Designing a minibinder against an HxlR-type helix-turn-helix protein

The target, an HTH HxlR-type domain-containing protein from Streptomycetaceae: MTSLHGHQDERQHFEDAYEAARILSGKWVPAVLVQLAGGPRYHNDLARAAGLMENKPLDRALHRLVHMRLVDRTVHNLGGSAPRVRYRLTPRGHSVLPIIDELAGWWQAASAAENLPSPAASWEARPREPDQERCAPFPPGGGRGGQF

The starting binder, 85 residues long: DLPDLDDLDDDFNRIFAIALAYLILAIELRRALRRASSSEERRRVKARARRLRSYVRDYFRDRPISDRVRALVDYILRFLDDLIR

Predicted structure:
């Protein structure tokens, strides 16, 4: 419905983008996507490439990516041993890689230019404020997850 | 790689995710502009880019943000300016 402010479908589109942004901001999510850009990987191969002693953050990232249909999960029976879990990018997952490339480019440029104290030090004196109370036309954080 | 938001406070994580959402929308508009097959379709995409630019400016006006977030916002605005041109 576009009649209220002429931007109802744009509000929903922003909420969808915000959910994607939160997923892409997950600790291991961009790294997993980059690893899978090179082809399908077994779970243990992803864990080894990430250098993790614990698999909880990796499993959480993979669960989100599968739920969002960016990654496919299949079970492969290799005979004689326990089945192995294998992951690969979906076509939708491949379409996200240019977004990661753009963000990496920005991040590298911003990091090279930045010569400032820790961001934590600059935030300590500021009160928390909910973004929804001061929001622009699109309310952040009010989105519907899982629609993508 | 992207910044690890787990190392930052909740308000910074929220503001950064909002800026990232605007960048995602800007990238989608560039994709739509590249696929546009008519002058009318290009005009519609550019109109959406102008509206998005307004939303970004309005949301981040007078908001206390880190230099890193400010750089991302400036990047998004330049990105959108290029699309509108």
């Amino acid at each position: 419905m576009t009649s209220l402010h002429g931007h109802q479908d744009e509000r929903q589109h922003f909420e969808d983008a915000y959910e994607a942004a939160r997923i892409l901001s997950g600790k291991w999510v961009p790294a997993v996507l980059v690893q899978l850009a090179g082809g399908p990987r077994y779970h243990n191969d992803l864990a080894r490439a990430a250098g993790l002693m614990e698999n909880k953050p990796l499993d959480r990232a993979l669960h989100r990516l599968v739920h969002m249909r960016l990654v496919d999960r299949t079970v492969h029976n290799l005979g004689g041993s326990a089945p192995r879990v294998r992951y690969r990018l979906t076509p939708r997952g491949h379409s996200v890689l240019p977004i990661i490339d753009e963000l990496a480019g920005w991040w590298q440029a911003a990091s090279a230019a930045e010569n400032l104290p820790s961001p934590a030090a600059s935030w300590e004196a500021r009160p928390r404020e909910p973004d929804q109370e001061r929001c622009a036309p699109f309310p952040p954080g009010g989105g519907r997850g899982g629609q993508f | 790689d992207l910044p690890d938001l787990d190392d930052l406070d909740d308000d910074f994580n929220r503001i950064f995710a909002i800026a990232l959402a605007y960048l995602i929308l800007a990238i989608e508009l560039r994709r739509a502009l590249r696929r546009a097959s008519s002058s009318e379709e290009r005009r519609r995409v550019k109109a959406r880019a102008r509206r998005l630019r307004s939303y970004v400016r309005d949301y981040f006006r007078d908001r206390p943000i880190s230099d890193r977030v400010r750089a991302l916002v400036d990047y998004i605005l330049r990105f959108l300016d290029d699309l509108i041109r």

The site is helical, formed mainly by target residues H7 to S25 and P98 to A110, and mixes nonpolar, aromatic and acidic side chains. All structures and outcomes here are computed predictions, untested by experiment. Changes always refer to binder residues, and each trial is built on and compared with the best design so far.

Trial 1 combines loop changes D4->L and D9->K with A21->L in helix 1 and L72->E in helix 3, and is strongly disfavored by the calculation. No reliable pose emerges. Binder A21 had nestled against target F14, A17 and Y18, where leucine may be too bulky, while glutamate puts a charge where L72 met target W106.

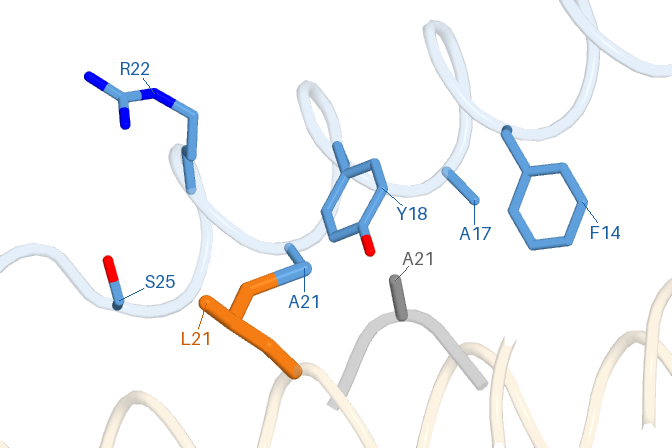
A21->L near target F14, A17 and Y18, with the old side chain gray, the new orange and the target blue. Throughout, dashed lines are the polar contacts of just the one model drawn; the text counts only contacts that most of the models share.

Trial 2 makes D4->L and I65->Y in loops, L20->Y in helix 1 and Y75->Q in helix 3. Predicted binding is far weaker, and the binder cannot be placed confidently. L20 had touched target A21 and L103. Y75 had both hydrogen-bonded to target E102 and leaned on W106, a double role that glutamine may fill poorly.

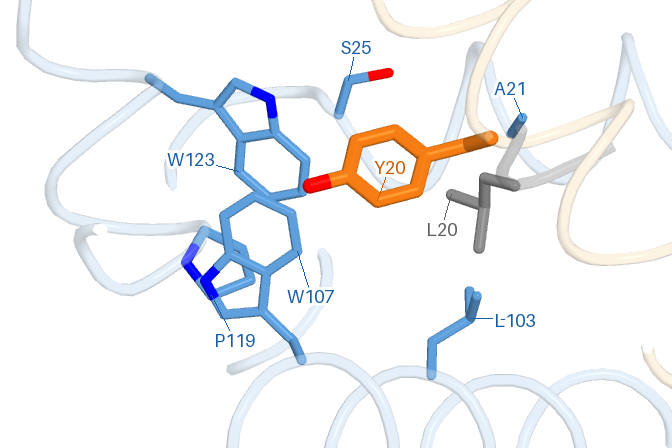
L20->Y near target A21, S25 and L103.

In trial 3, A17->W in helix 1 is predicted to be neutral. The pose shifts, and tryptophan keeps alanine's contact with target Y18 while reaching R22. There seems to be room here, but no reward for filling it.

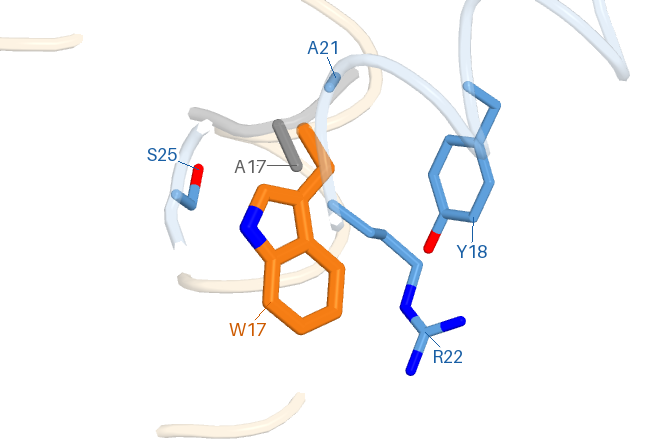
A17->W near target Y18 and R22.

Trial 4, F16->Y in helix 1, leaves predicted binding about the same. The ring trades a glancing contact with target S25 for one with W106, and the new hydroxyl finds no steady partner.

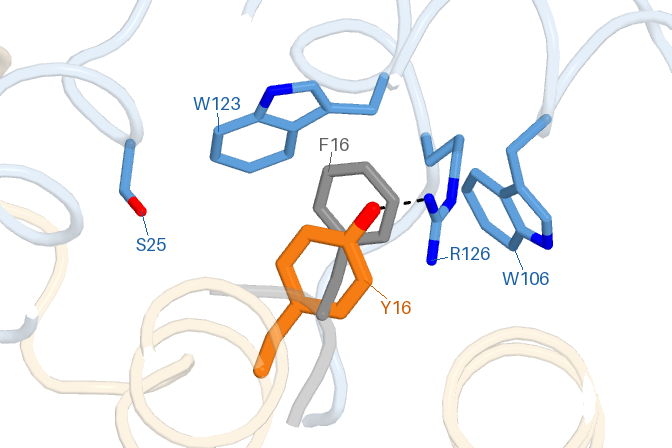
F16->Y near target S25 and W106.

Trial 5 joins D10->L in a loop with L25->I, R51->K and R68->A in helices 1, 2 and 3, and is predicted to weaken binding. L10 gains a contact with target G26, and I25 keeps target H13, F14 and A17. However, the salt bridges from R51 to target E10 and from R68 to target E114 both disappear, a plausible cost.

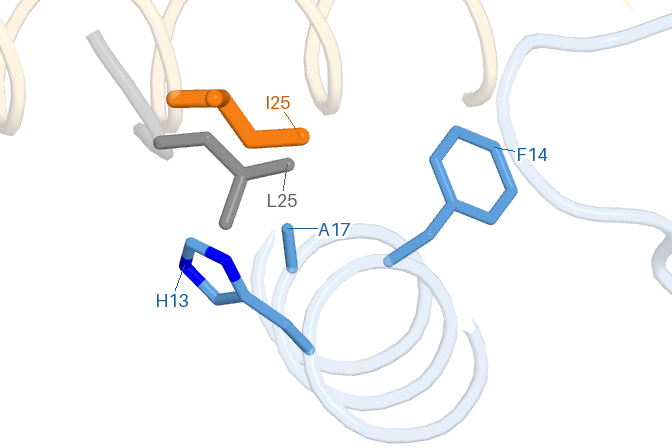
L25->I near target H13, F14 and A17.

Trial 6 brings R31->H in helix 1, Y55->I in helix 2, and R68->H and L72->D in helix 3. The set is predicted to be highly deleterious, and yields no trustworthy pose. It removes the arginine paired with target E114 and again offers target W106 an acid in place of leucine, though neither effect is isolated.

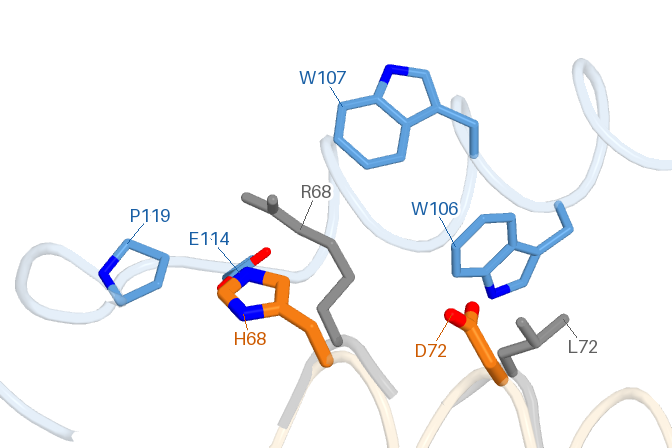
R68->H and L72->D overlaid on the earlier pose, near target W106 and E114.

With Y55->D in helix 2, trial 7 is neutral in the calculation. Tyrosine had rested against target F138, whereas aspartate only brushes target T2, S3 and L4 in a shifted pose. That aromatic contact appears dispensable.

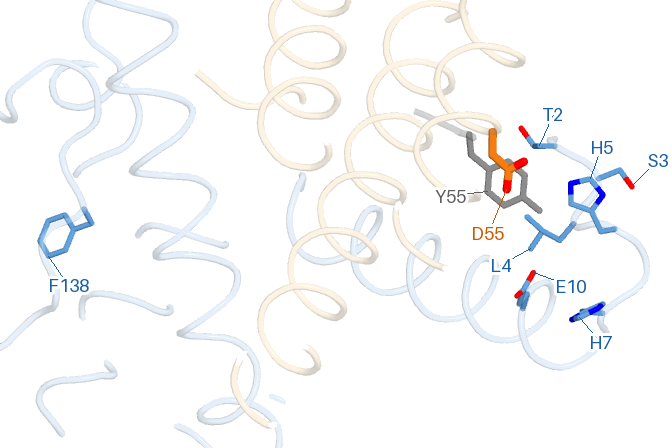
Y55->D near target T2, S3, L4 and F138.

Trial 8 makes I15->N, A17->T and R31->Q in helix 1 and R68->V in helix 3, with no clear change in predicted binding. Positions 15 and 31 stay off the target, while T17 extends from target Y18 to A21 and R22. V68 exchanges the salt bridge with target E114 for contact with W106, so that bridge seems replaceable.

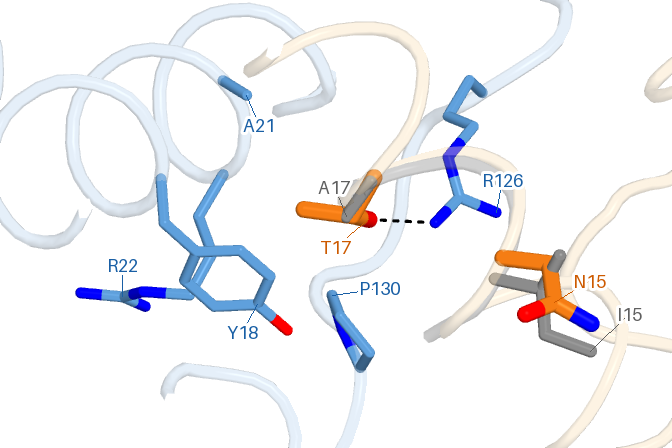
A17->T and I15->N near target Y18, A21 and R22, with the old binder overlaid on the new pose.

Trial 9 carries D11->S in a loop, I18->V and A21->G in helix 1, and L72->V in helix 3. It is predicted to bind much more weakly, and its pose is uncertain. Side chains shrink opposite target F14, Y18 and W106, probably leaving gaps, and glycine also tends to destabilize helices.

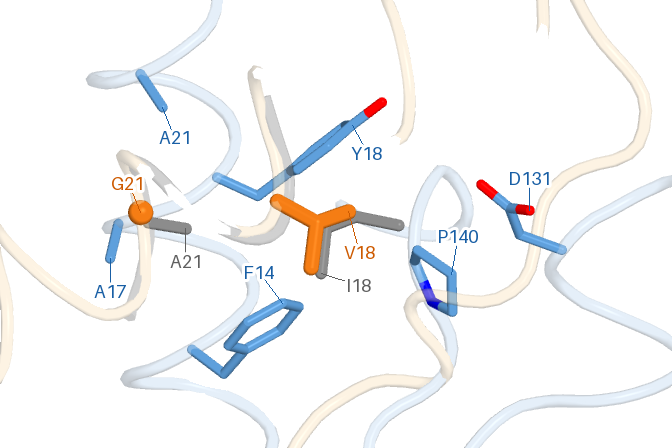
A21->G and I18->V overlaid on the earlier pose, near target F14, A17 and Y18.

Trial 10, E28->Q in helix 1, is predicted to make little difference. The hydrogen bond to target H13 is lost, which suggests it contributes little.

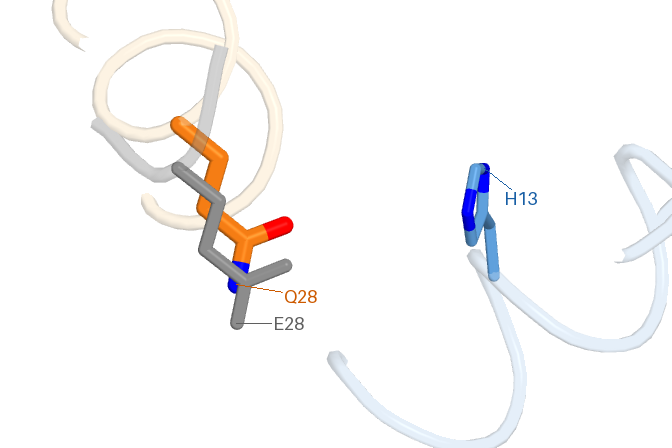
E28->Q near target H13.

In trial 11, A71->S in helix 3 is predicted to strengthen binding. Alanine only grazed target W106, but serine hydrogen-bonds to it, and in the adjusted pose binder L23 reaches target E102. A small hydroxyl group seems well suited to the indole's polar edge. This becomes the best design so far.

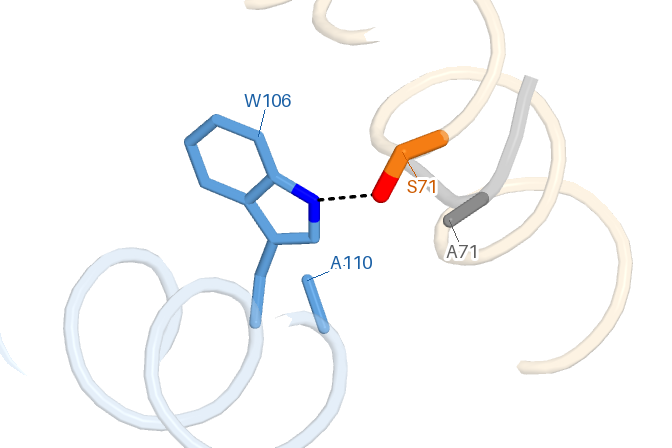
A71->S near target W106 and A110.

Trial 12 combines L5->V in a loop, I18->V and L20->Y in helix 1, and F79->I in helix 3, and the calculation disfavors it. V18 adds contact with target F14, and Y20 with target L24. But I79 hardly reaches target E102, which phenylalanine had covered, and binder L23 loses it too. Looser packing around that glutamate may outweigh the gains.

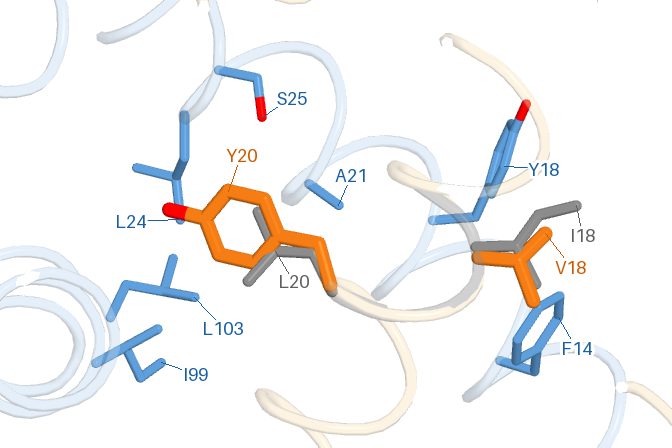
L20->Y and I18->V near target F14, Y18, L24 and L103, with the old binder overlaid on the new pose.

Trial 13 makes F12->P, F16->W and I18->Y in helix 1 and R68->V in helix 3. Together they are predicted to be beneficial. W16 keeps the contact that F16 now has with target W106 and adds a hydrogen bond to target S25. The new tyrosine meets target F14 as well as target Y18. V68 lies against target W106 and W107, as arginine did by this stage, and P12 stays clear. The larger aromatics may fill the site better, but no change can be credited alone. All four are carried forward.

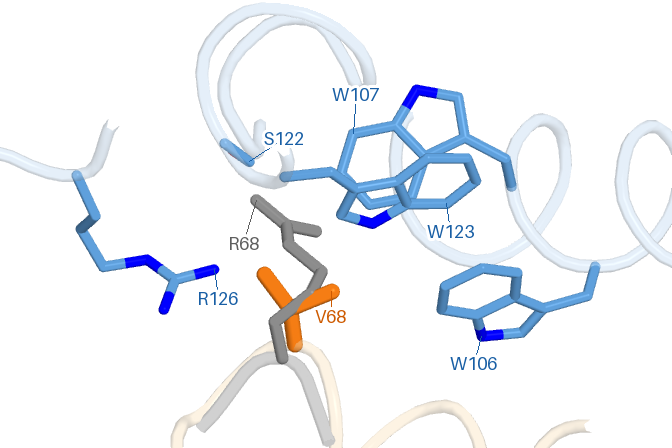
R68->V near target W106 and W107, with the old binder overlaid on the new pose.

Trial 14, with E28->L in helix 1, R51->E in helix 2 and loop changes R63->N and S66->A, is predicted to weaken binding greatly. The salt bridge from R51 to target E10 gives way to two neighboring negative charges. Repulsion is the likeliest cause, since the other positions had little or no contact.

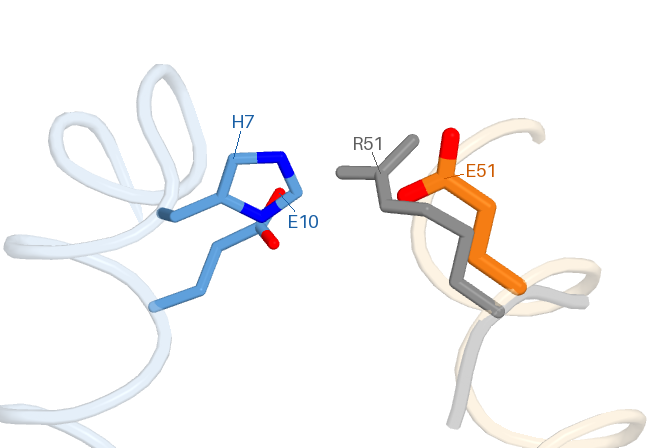
R51->E near target H7 and E10.

For trial 15, N13->E in helix 1, the predicted effect is neutral. Neither side chain makes a lasting contact with the target.

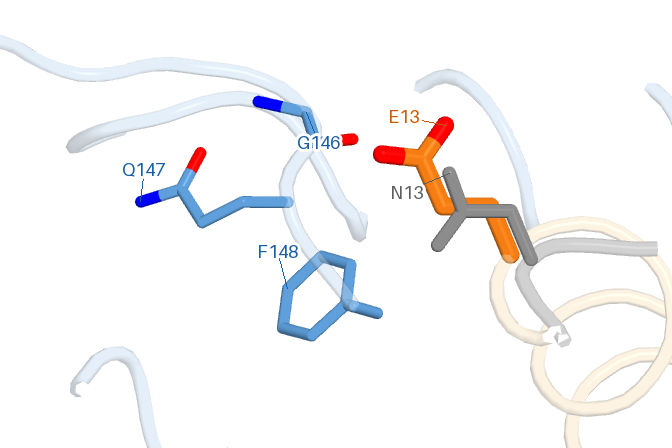
N13->E with target G146, Q147 and F148.

Trial 16 makes A21->G and I27->V in helix 1, R61->H in helix 2 and S71->D in helix 3, and is predicted to bind far more weakly. V27 retains target I99 and E102, but glycine only skims target F14 and A17 and loses Y18. The hydrogen bonds from position 71 to target W106 and from W16 to target S25 vanish. Both stretches of the site seem to loosen, despite a new contact between binder R31 and target S95.

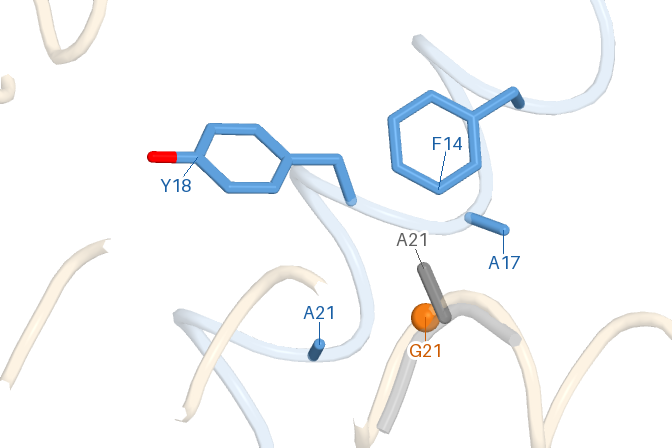
A21->G near target F14, A17 and Y18.

Trial 17 combines L23->N and R30->K in helix 1, Y55->R in helix 2 and Y75->H in helix 3. The calculation strongly disfavors it and finds no dependable pose. L23, R30 and Y75 had all engaged target E102, so disturbing them together may undo that patch. Y55, by now hydrogen-bonded to target E10, could also contribute.

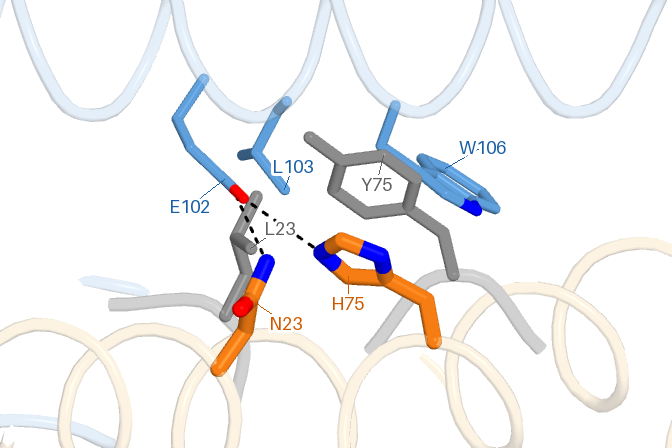
Y75->H and L23->N near target E102, L103 and W106.

In trial 18, R14->L in helix 1 neither strengthens nor weakens predicted binding appreciably. A hydrogen bond to target Y18 becomes a faint touch, so it appears optional. The change is not kept.

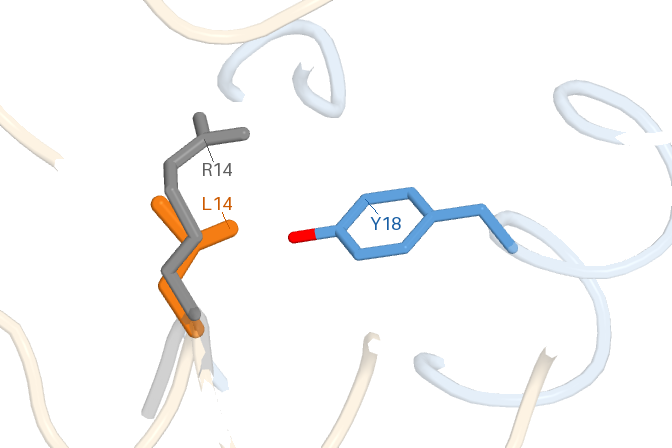
R14->L near target Y18, with the old binder overlaid on the new pose.

The best design overall comes from trial 13 and carries F12->P, F16->W, I18->Y, R68->V and A71->S. It is predicted to bind much more tightly than the start, with a confidently modelled interface.

Its sequence: DLPDLDDLDDDPNRIWAYALAYLILAIELRRALRRASSSEERRRVKARARRLRSYVRDYFRDRPISDVVRSLVDYILRFLDDLIR

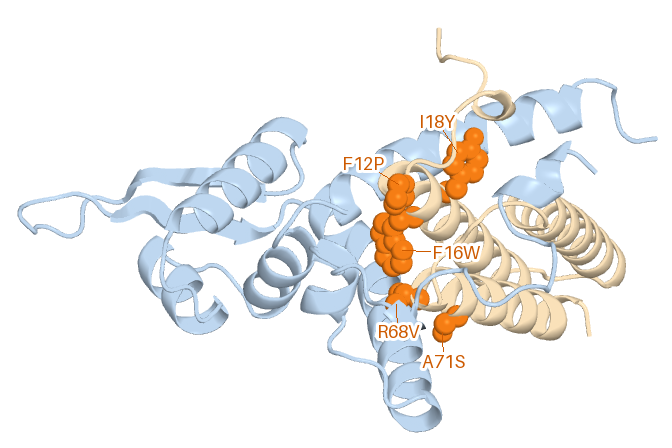
The final complex, with the target pale blue, the binder pale orange and the changed side chains as orange spheres.

Against this target, the predictions favor a largely nonpolar face on binder helix 1. Alanine at 21 fits against target F14, A17 and Y18, supported by L20, I24, L25 and aromatics at 16, 18 and 22. Around target W106, they favor serine at 71, the only single change predicted to help, alongside V68, L72 and Y75. Target E102 is best served by a salt bridge from R30, a hydrogen bond from Y75 and packing from L23, I27 and F79, while target E10 pairs with R51. Binder positions 13, 14, 17, 28 and 55 tolerate the single changes tried.

The calculations argue against glycine or leucine at 21, acids at 51, 71 or 72, and smaller side chains at 23, 72, 75 or 79. Each of these warnings rests on combined changes, so the blame assigned to any one position remains an inference.